Substitutions in a nanobody directed at an Acidovorax DUF6471 protein

A tryptophan in a loop, next to a helical face lined with glutamates and leucines, marks the site considered here on the DUF6471 domain-containing protein from Acidovorax. All structures are computed, and every effect on binding is a prediction drawn from them, not a measurement.

The target sequence is: MNSGSDDVNALARDQVRRALTAAKNDKRWGWQEVSELLTELGIDQTPNNLTTKQSRGAFKASDFLLLLRSMGVTQLDLSTLEIPGLAPATRKVEANKKARLTKPG

The starting nanobody is: QVQLVESGGGLVRTGGSLRLSCAASGSTSGLFFMKWYRQAPGLQREWIATIFRSGSLKYASSVEGRFTGSRENEETVYLYLNNLEPEDTAVYYCEVYILTTAEDYWGQGTQVTVSS

The predicted pose of the binder on its target:
Amino acid sequence: MNSGSDDVNALARDQVRRALTAAKNDKRWGWQEVSELLTELGIDQTPNNLTTKQSRGAFKASDFLLLLRSMGVTQLDLSTLEIPGLAPATRKVEANKKARLTKPG
Amino acid sequence: QVQLVESGGGLVRTGGSLRLSCAASGSTSGLFFMKWYRQAPGLQREWIATIFRSGSLKYASSVEGRFTGSRENEETVYLYLNNLEPEDTAVYYCEVYILTTAEDYWGQGTQVTVSS
């Protein structure tokens, strides 16, 4: 079971890496900006520590969420994480039950 | 809402100097950094300098040694452009990031023209 567990963890770590890379690229930030941002949030991390965590996909979940939110990310799409043995990502339950809302103008 | 006004641009001869300023106003609490960029005609916008709220300063290698950033206060920064060359001709822009709203703001730019 270790091989399968390692594969799934690697997929999840890759998703973490891609999410932060996308947020950083959207802002055109480097790791200095991320380090300064964490300091403003009371979290001391050097740029070197951050590059190590990024390469491993190993941020604390709380730090990861704070970073994304502080860079303006309000949605994280988990459908792009394909987990072997789990049903493929599908259409979400029809949240369109609120479809009685008409589109503005 | 945050407004940015760049000023101090103008026409200057090769070897001359200018001081650009960027003043932010409005809802500026949470201002995280102020950055300078420039864009010459037909080229992509180029990052020049960053002034963080912490006081940290960073410069692009293309201007290090000639350009100096400084901070007047939390809402106003300067960029001192020294030993100007025709290649420095561009519109210079300021960007601020407000941490509390996670939003960027840009100024309209100030033109710097360096004649030979």
């Amino acid at each position: 079971m270790n091989s399968g567990s390692d594969d799934v963890n690697a997929l999840a770590r890759d998703q973490v890496r891609r999410a932060l890379t996308a947020a950083k690229n959207d802002k055109r930030w480097g790791w200095q900006e991320v380090s300064e941002l964490l300091t403003e949030l009371g979290i001391d991390q050097t740029p070197n520590n951050l590059t190590t965590k990024q390469s491993r996909g190993a941020f604390k979940a709380s730090d990861f969420l704070l970073l994304l939110r502080s860079m303006g990310v309000t949605q994280l799409d988990l459908s792009t994480l394909e987990i072997p043995g789990l049903a493929p990502a599908t259409r979400k339950v029809e949240a369109n039950k609120k479809a009685r809302l008409t589109k503005p103008g | 809402q945050v407004q940015l006004v760049e000023s101090g641009g103008g026409l200057v001869r090769t070897g001359g100097s200018l001081r650009l300023s960027c003043a932010a106003s409005g809802s500026t609490s949470g201002l995280f950094f102020m950055k300078w960029y420039r864009q010459a005609p037909g080229l992509q916008r180029e990052w020049i300098a960053t002034i963080f709220r912490s006081g940290s300063l960073k410069y692009a290698s293309s201007v290090e040694g000639r350009f100096t950033g400084s901070r007047e206060n939390e809402e106003t920064v300067y960029l001192y452009l020294n030993n100007l060359e025709p290649e420095d001709t561009a519109v210079y822009y300021c960007e601020v990031y407000i941490l509390t709203t996670a939003e960027d703001y840009w100024g309209q730019g100030t033109q710097v023209t360096v004649s030979s």

Numbering is sequential along each chain and follows no antibody scheme. Initially, the nanobody's CDR1 lies against target Trp29 and the adjoining helix, CDR2 meets that helix's polar side chains, and CDR3 reaches target Lys27, Trp29 and Leu37. Each trial alters the best nanobody so far, the parent sequence, and is compared with it. Substitutions are carried forward only where stated.

In trial 1, p.Ser56Arg leaves predicted binding about the same. The serine's hydrogen bond to target Glu36 gives way to a salt bridge, and the arginine also rests against target Gln32. The cost of ordering a long, flexible side chain may offset these gains.

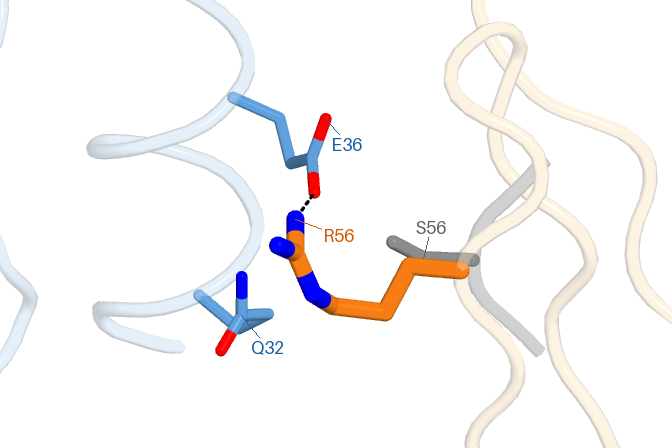
The substitution p.Ser56Arg beside target Gln32 and Glu36, with the old side chain gray, the new one orange and target residues blue. Here and below, any dashes link polar atoms that lie close in one sampled model; the discussion ignores those that don't recur across predictions.

Trial 2, p.Arg53Phe/p.Tyr97Val, is predicted to impair binding severely. In the parent, Arg53 forms a salt bridge with target Glu40, and Tyr97 lies against target Lys27 and Trp29. The variant cannot be placed reliably, and losing the charge, the tyrosine ring or both could be responsible.

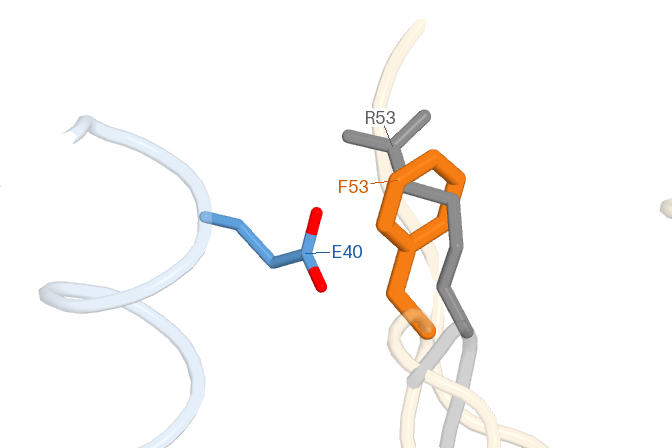
The substitution p.Arg53Phe with target Glu40.

With p.Arg53Lys/p.Lys58Leu, trial 3 underperforms in silico. No dependable binding geometry emerges. Lysine keeps the charge at position 53 but may reach target Glu40 less well than arginine, while leucine replaces a charged neighbor of target Gln32; the effects cannot be separated.

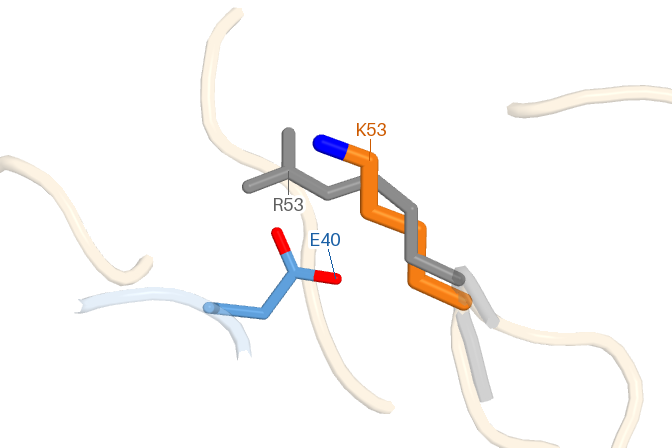
The substitution p.Arg53Lys with target Glu40.

In trial 4, p.Asp104Ser is predicted to improve binding and enters the parent sequence. The aspartate only grazes target Lys27, and the serine has no persistent partner on the target, so the contacts at this position do not explain the gain.

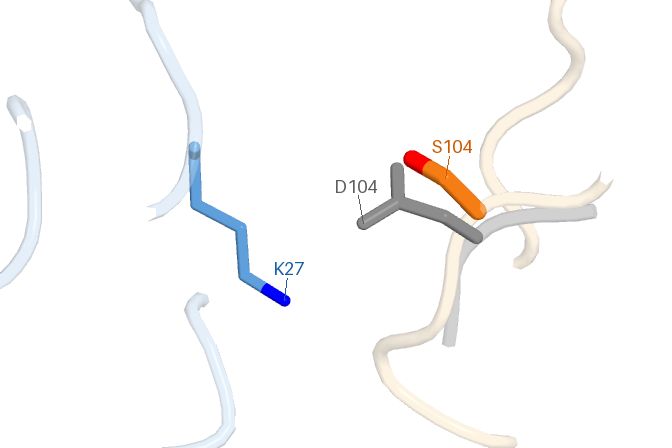
The substitution p.Asp104Ser with target Lys27.

Trial 5 introduces p.Phe33Leu/p.Leu99Gly, and predicted binding is much weaker. The parent's Phe33 sits against target Trp29 and Glu33, and its Leu99 against target Leu37. Both substitutions remove nonpolar surface, a plausible cause, although the variant's placement is uncertain.

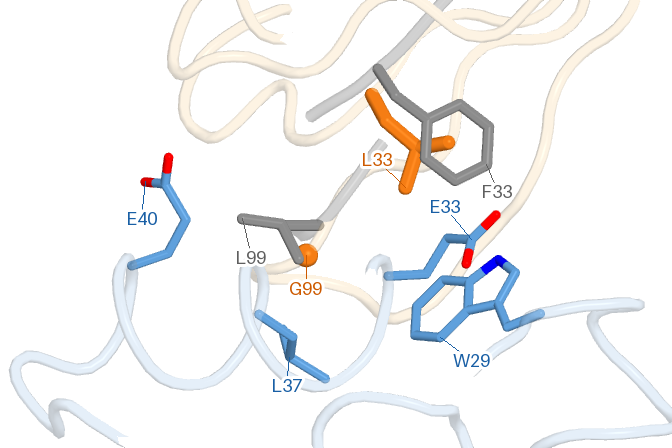
The pair p.Phe33Leu/p.Leu99Gly with target Trp29, Glu33, Leu37 and Glu40.

In trial 6, p.Phe52Val is predicted to destabilize the complex greatly. The phenylalanine spans target Gln32, Glu33 and Glu36, polar residues whose methylene groups can support a ring. Valine is probably too short to cover this surface, and the model settles on no clear arrangement.

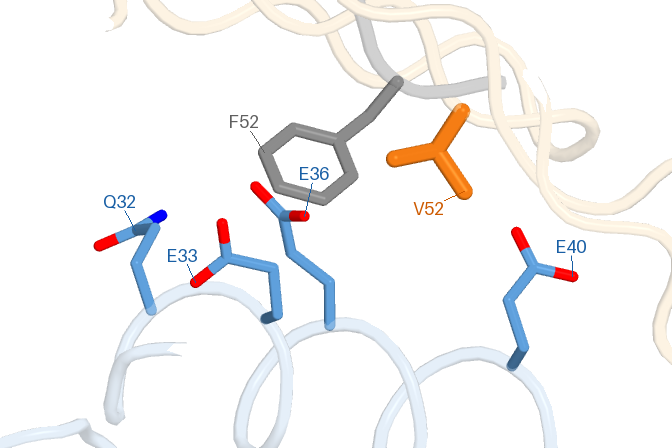
The substitution p.Phe52Val with target Gln32, Glu33 and Glu36.

Trial 7, p.Tyr97Glu, gives weaker predicted binding. In the current parent, Tyr97 both contacts target Lys27 and Trp29 and hydrogen-bonds to the backbone of target Ser70. The variant's contacts are unresolved, but a carboxylate seems a poor replacement for the ring, even near a lysine.

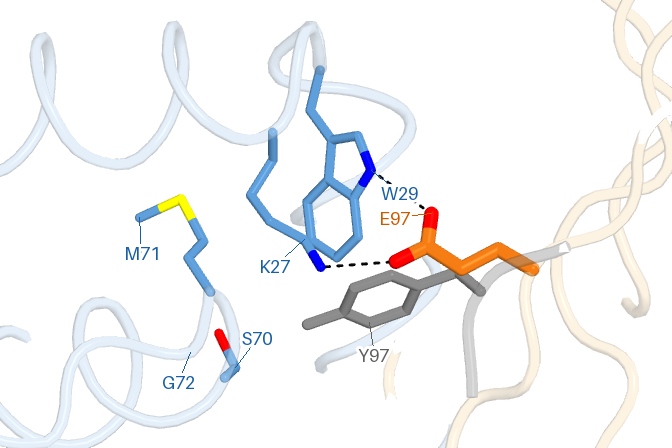
The substitution p.Tyr97Glu with target Lys27, Trp29 and Ser70.

The substitution in trial 8, p.Lys35Asn, is predicted to impair binding sharply. Lys35 lies along target Glu33 and forms a salt bridge with it. Asparagine has neither the length nor the charge, which probably accounts for the loss, though no trustworthy complex is obtained.

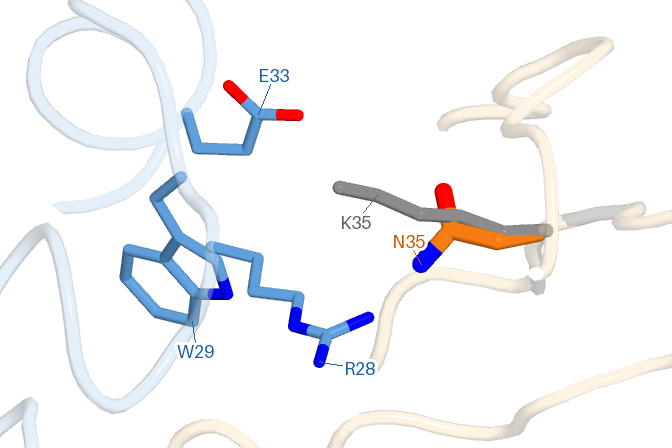
The p.Lys35Asn variant laid onto the earlier design's pose, with target Arg28, Trp29 and Glu33.

In trial 9, p.Phe32Leu/p.Leu99Ile is predicted to stabilize the complex, and both substitutions are retained. Nanobody Leu32 keeps the phenylalanine's contacts with target Trp29, Glu36 and Leu37 but relinquishes Glu40. Ile99 still meets target Leu37 and now reaches Glu40 as well. The aliphatic pair may fit the helix better, but neither can be credited alone.

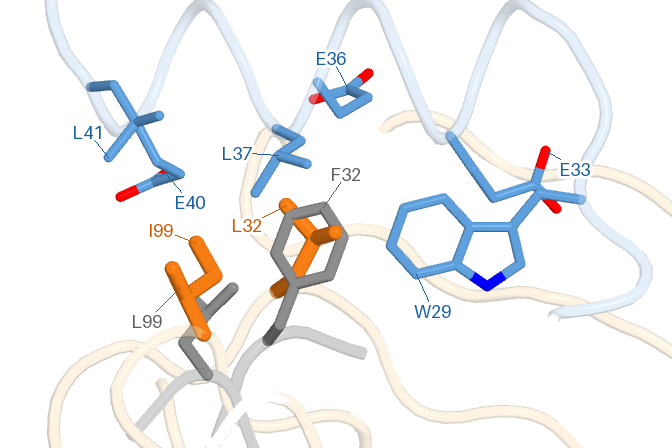
The pair p.Phe32Leu/p.Leu99Ile with target Trp29, Glu36, Leu37 and Glu40.

Trial 10, p.Phe33Gln/p.Ser54Gly, underperforms by a wide margin in silico. It removes the ring that meets target Trp29 and Glu33, along with the hydroxyl at the position hydrogen-bonded to target Glu36. Either loss could matter, and the variant's orientation is too uncertain to say more.

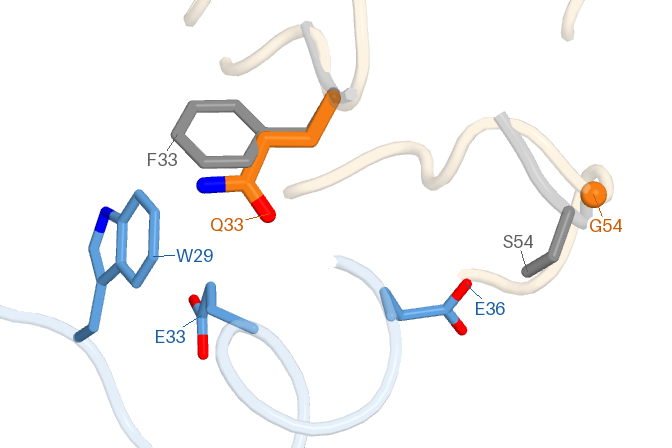
The p.Phe33Gln/p.Ser54Gly variant laid onto the earlier design's pose, with target Trp29, Glu33 and Glu36.

For p.Phe52Ile/p.Ser56Phe in trial 11, predicted binding is far weaker. Ile52 keeps target Gln32 but loses Glu33 and Glu36, while Phe56 leans on Gln32, which the serine only brushed. Nanobody Ser54 also loses its hydrogen bond to target Glu36. New contacts, from Phe33 to target Glu36, Lys35 to the target Arg28 backbone and Ile99 to target Leu41, apparently fail to compensate.

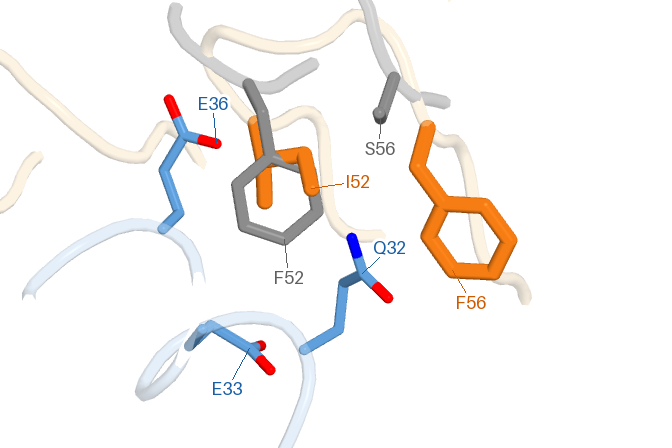
The pair p.Phe52Ile/p.Ser56Phe with target Gln32, Glu33 and Glu36.

Trial 12, p.Ser56Arg/p.Lys58Asp, outperforms the parent sequence in silico and replaces it. Arg56 settles against target Gln32, where serine made only marginal contact, and Asp58 largely gives up the lysine's contact with that residue. The aspartate may balance the added positive charge nearby. However, the parent has changed since arginine alone made no difference, so the aspartate's contribution is not isolated.

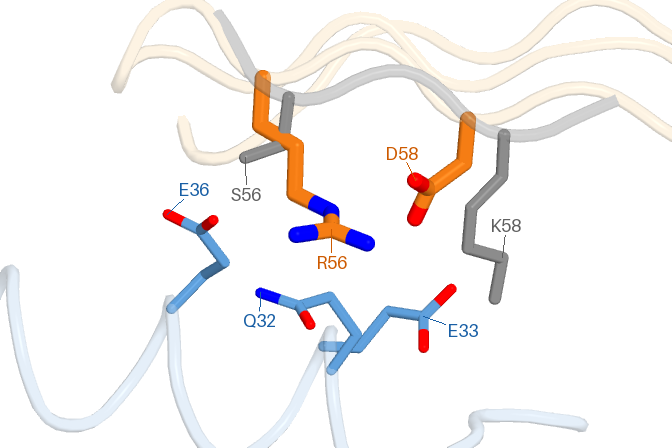
The pair p.Ser56Arg/p.Lys58Asp with target Gln32, Glu33 and Glu36.

In trial 13, p.Ala102Asp is predicted to impair binding. The alanine skims target Lys27 and Arg69 through Gly72, whereas the aspartate forms a salt bridge with Lys27. Hydrogen bonds also appear from Arg56 to target Gln32 and from Tyr97 to target Lys27. Yet Tyr97 loses its bond to the target Ser70 backbone, and Lys35 its packing against target Glu33, suggesting that the new interactions displace more useful ones.

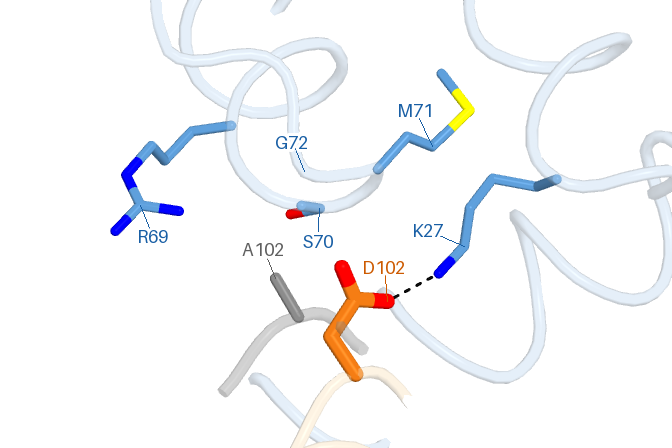
The substitution p.Ala102Asp with target Lys27 and Arg69 through Gly72.

Trial 14, p.Ser54Leu/p.Tyr97Met, is predicted to destabilize the complex severely. The parent's Ser54 bonds to target Glu36, while its Tyr97 bonds to the target Ser70 backbone and rests on Lys27 and Trp29. Neither replacement offers a hydroxyl or a ring, which may explain why no convincing arrangement is found.

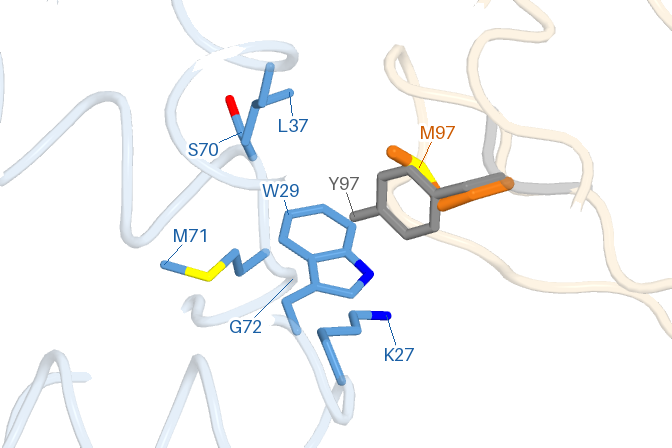
The substitution p.Tyr97Met with target Lys27, Trp29, Leu37 and Ser70.

With p.Phe33Met/p.Glu103Gly in trial 15, predicted binding is weaker. Methionine preserves the contacts with target Trp29 and Glu33, and nanobody position 103 has no lasting target contact before or after. The contacts thus leave the result unexplained; greater flexibility at either position is a possibility.

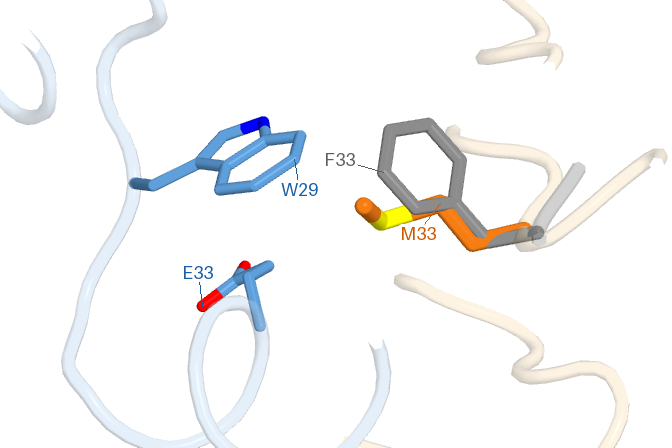
The substitution p.Phe33Met with target Trp29 and Glu33.

In trial 16, p.Phe52Leu/p.Ser54Ala greatly underperforms in silico. Leu52 retains target Glu36 but loses Gln32 and Glu33, and Ala54, lacking the serine hydroxyl, bonds to Glu36 through its backbone. The Arg53 backbone also gains a bond to target Glu36, while Leu32 and Ile99 reach target Glu40 and Leu41, respectively. These additions seem unable to replace the ring and hydroxyl.

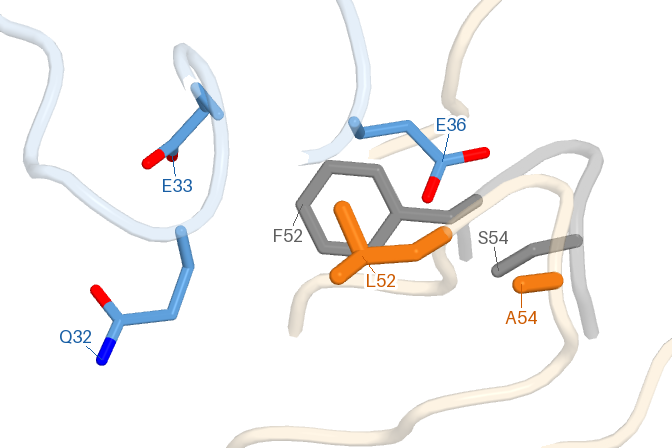
The pair p.Phe52Leu/p.Ser54Ala with target Gln32, Glu33 and Glu36.

Trial 17 introduces p.Phe52Tyr/p.Tyr97Trp, which is predicted to impair binding greatly. Both rings keep their packing partners, but Trp97 lacks the hydrogen bond to the target Ser70 backbone. Nanobody Leu32 shifts from target Glu36 to Glu40, Phe33 gains target Glu36, and Ile99 gains target Leu41. The lost bond or the added bulk at either position may be responsible; aromatic character alone appears insufficient.

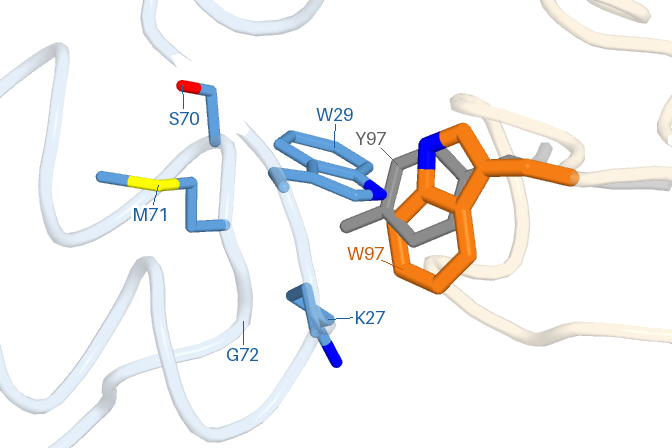
The substitution p.Tyr97Trp with target Lys27, Trp29 and Ser70.

The best design overall is that of trial 12, carrying p.Phe32Leu/p.Ser56Arg/p.Lys58Asp/p.Leu99Ile/p.Asp104Ser. Its predicted binding is much stronger than that of the starting nanobody, and its interface is modeled with moderate confidence.

Its sequence is: QVQLVESGGGLVRTGGSLRLSCAASGSTSGLLFMKWYRQAPGLQREWIATIFRSGRLDYASSVEGRFTGSRENEETVYLYLNNLEPEDTAVYYCEVYIITTAESYWGQGTQVTVSS

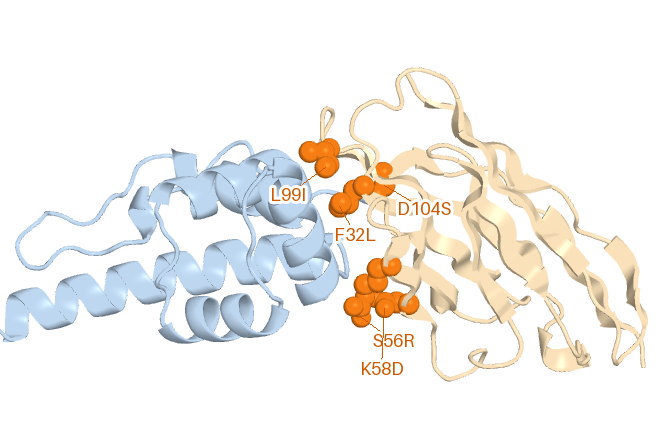
The whole final complex, with the target pale blue, the nanobody pale orange and side chains that differ from the start as orange spheres.

Against this target, the predictions favor a nanobody with Phe33 against target Trp29 and Glu33, Phe52 across target Gln32, Glu33 and Glu36, and Tyr97 beside target Lys27 and Trp29, bonded to the Ser70 backbone. They also favor partners for the glutamates: long, cationic Lys35 for target Glu33, small, polar Ser54 for target Glu36, and Arg53 for target Glu40. Single substitutions support Lys35, Phe52 and Tyr97 directly, whereas the evidence for the others comes from pairs.

Around this core, the models prefer aliphatic Leu32 and Ile99 together over target Leu37, Arg56 combined with Asp58 near target Gln32, and serine over aspartate at position 104. They disfavor shrinking or enlarging the core rings in the combinations tried, replacing Lys35 with a short neutral residue, and placing an acid at position 97 or 102. An added salt bridge or extra packing is no assurance of stronger predicted binding, particularly when established contacts are lost in exchange.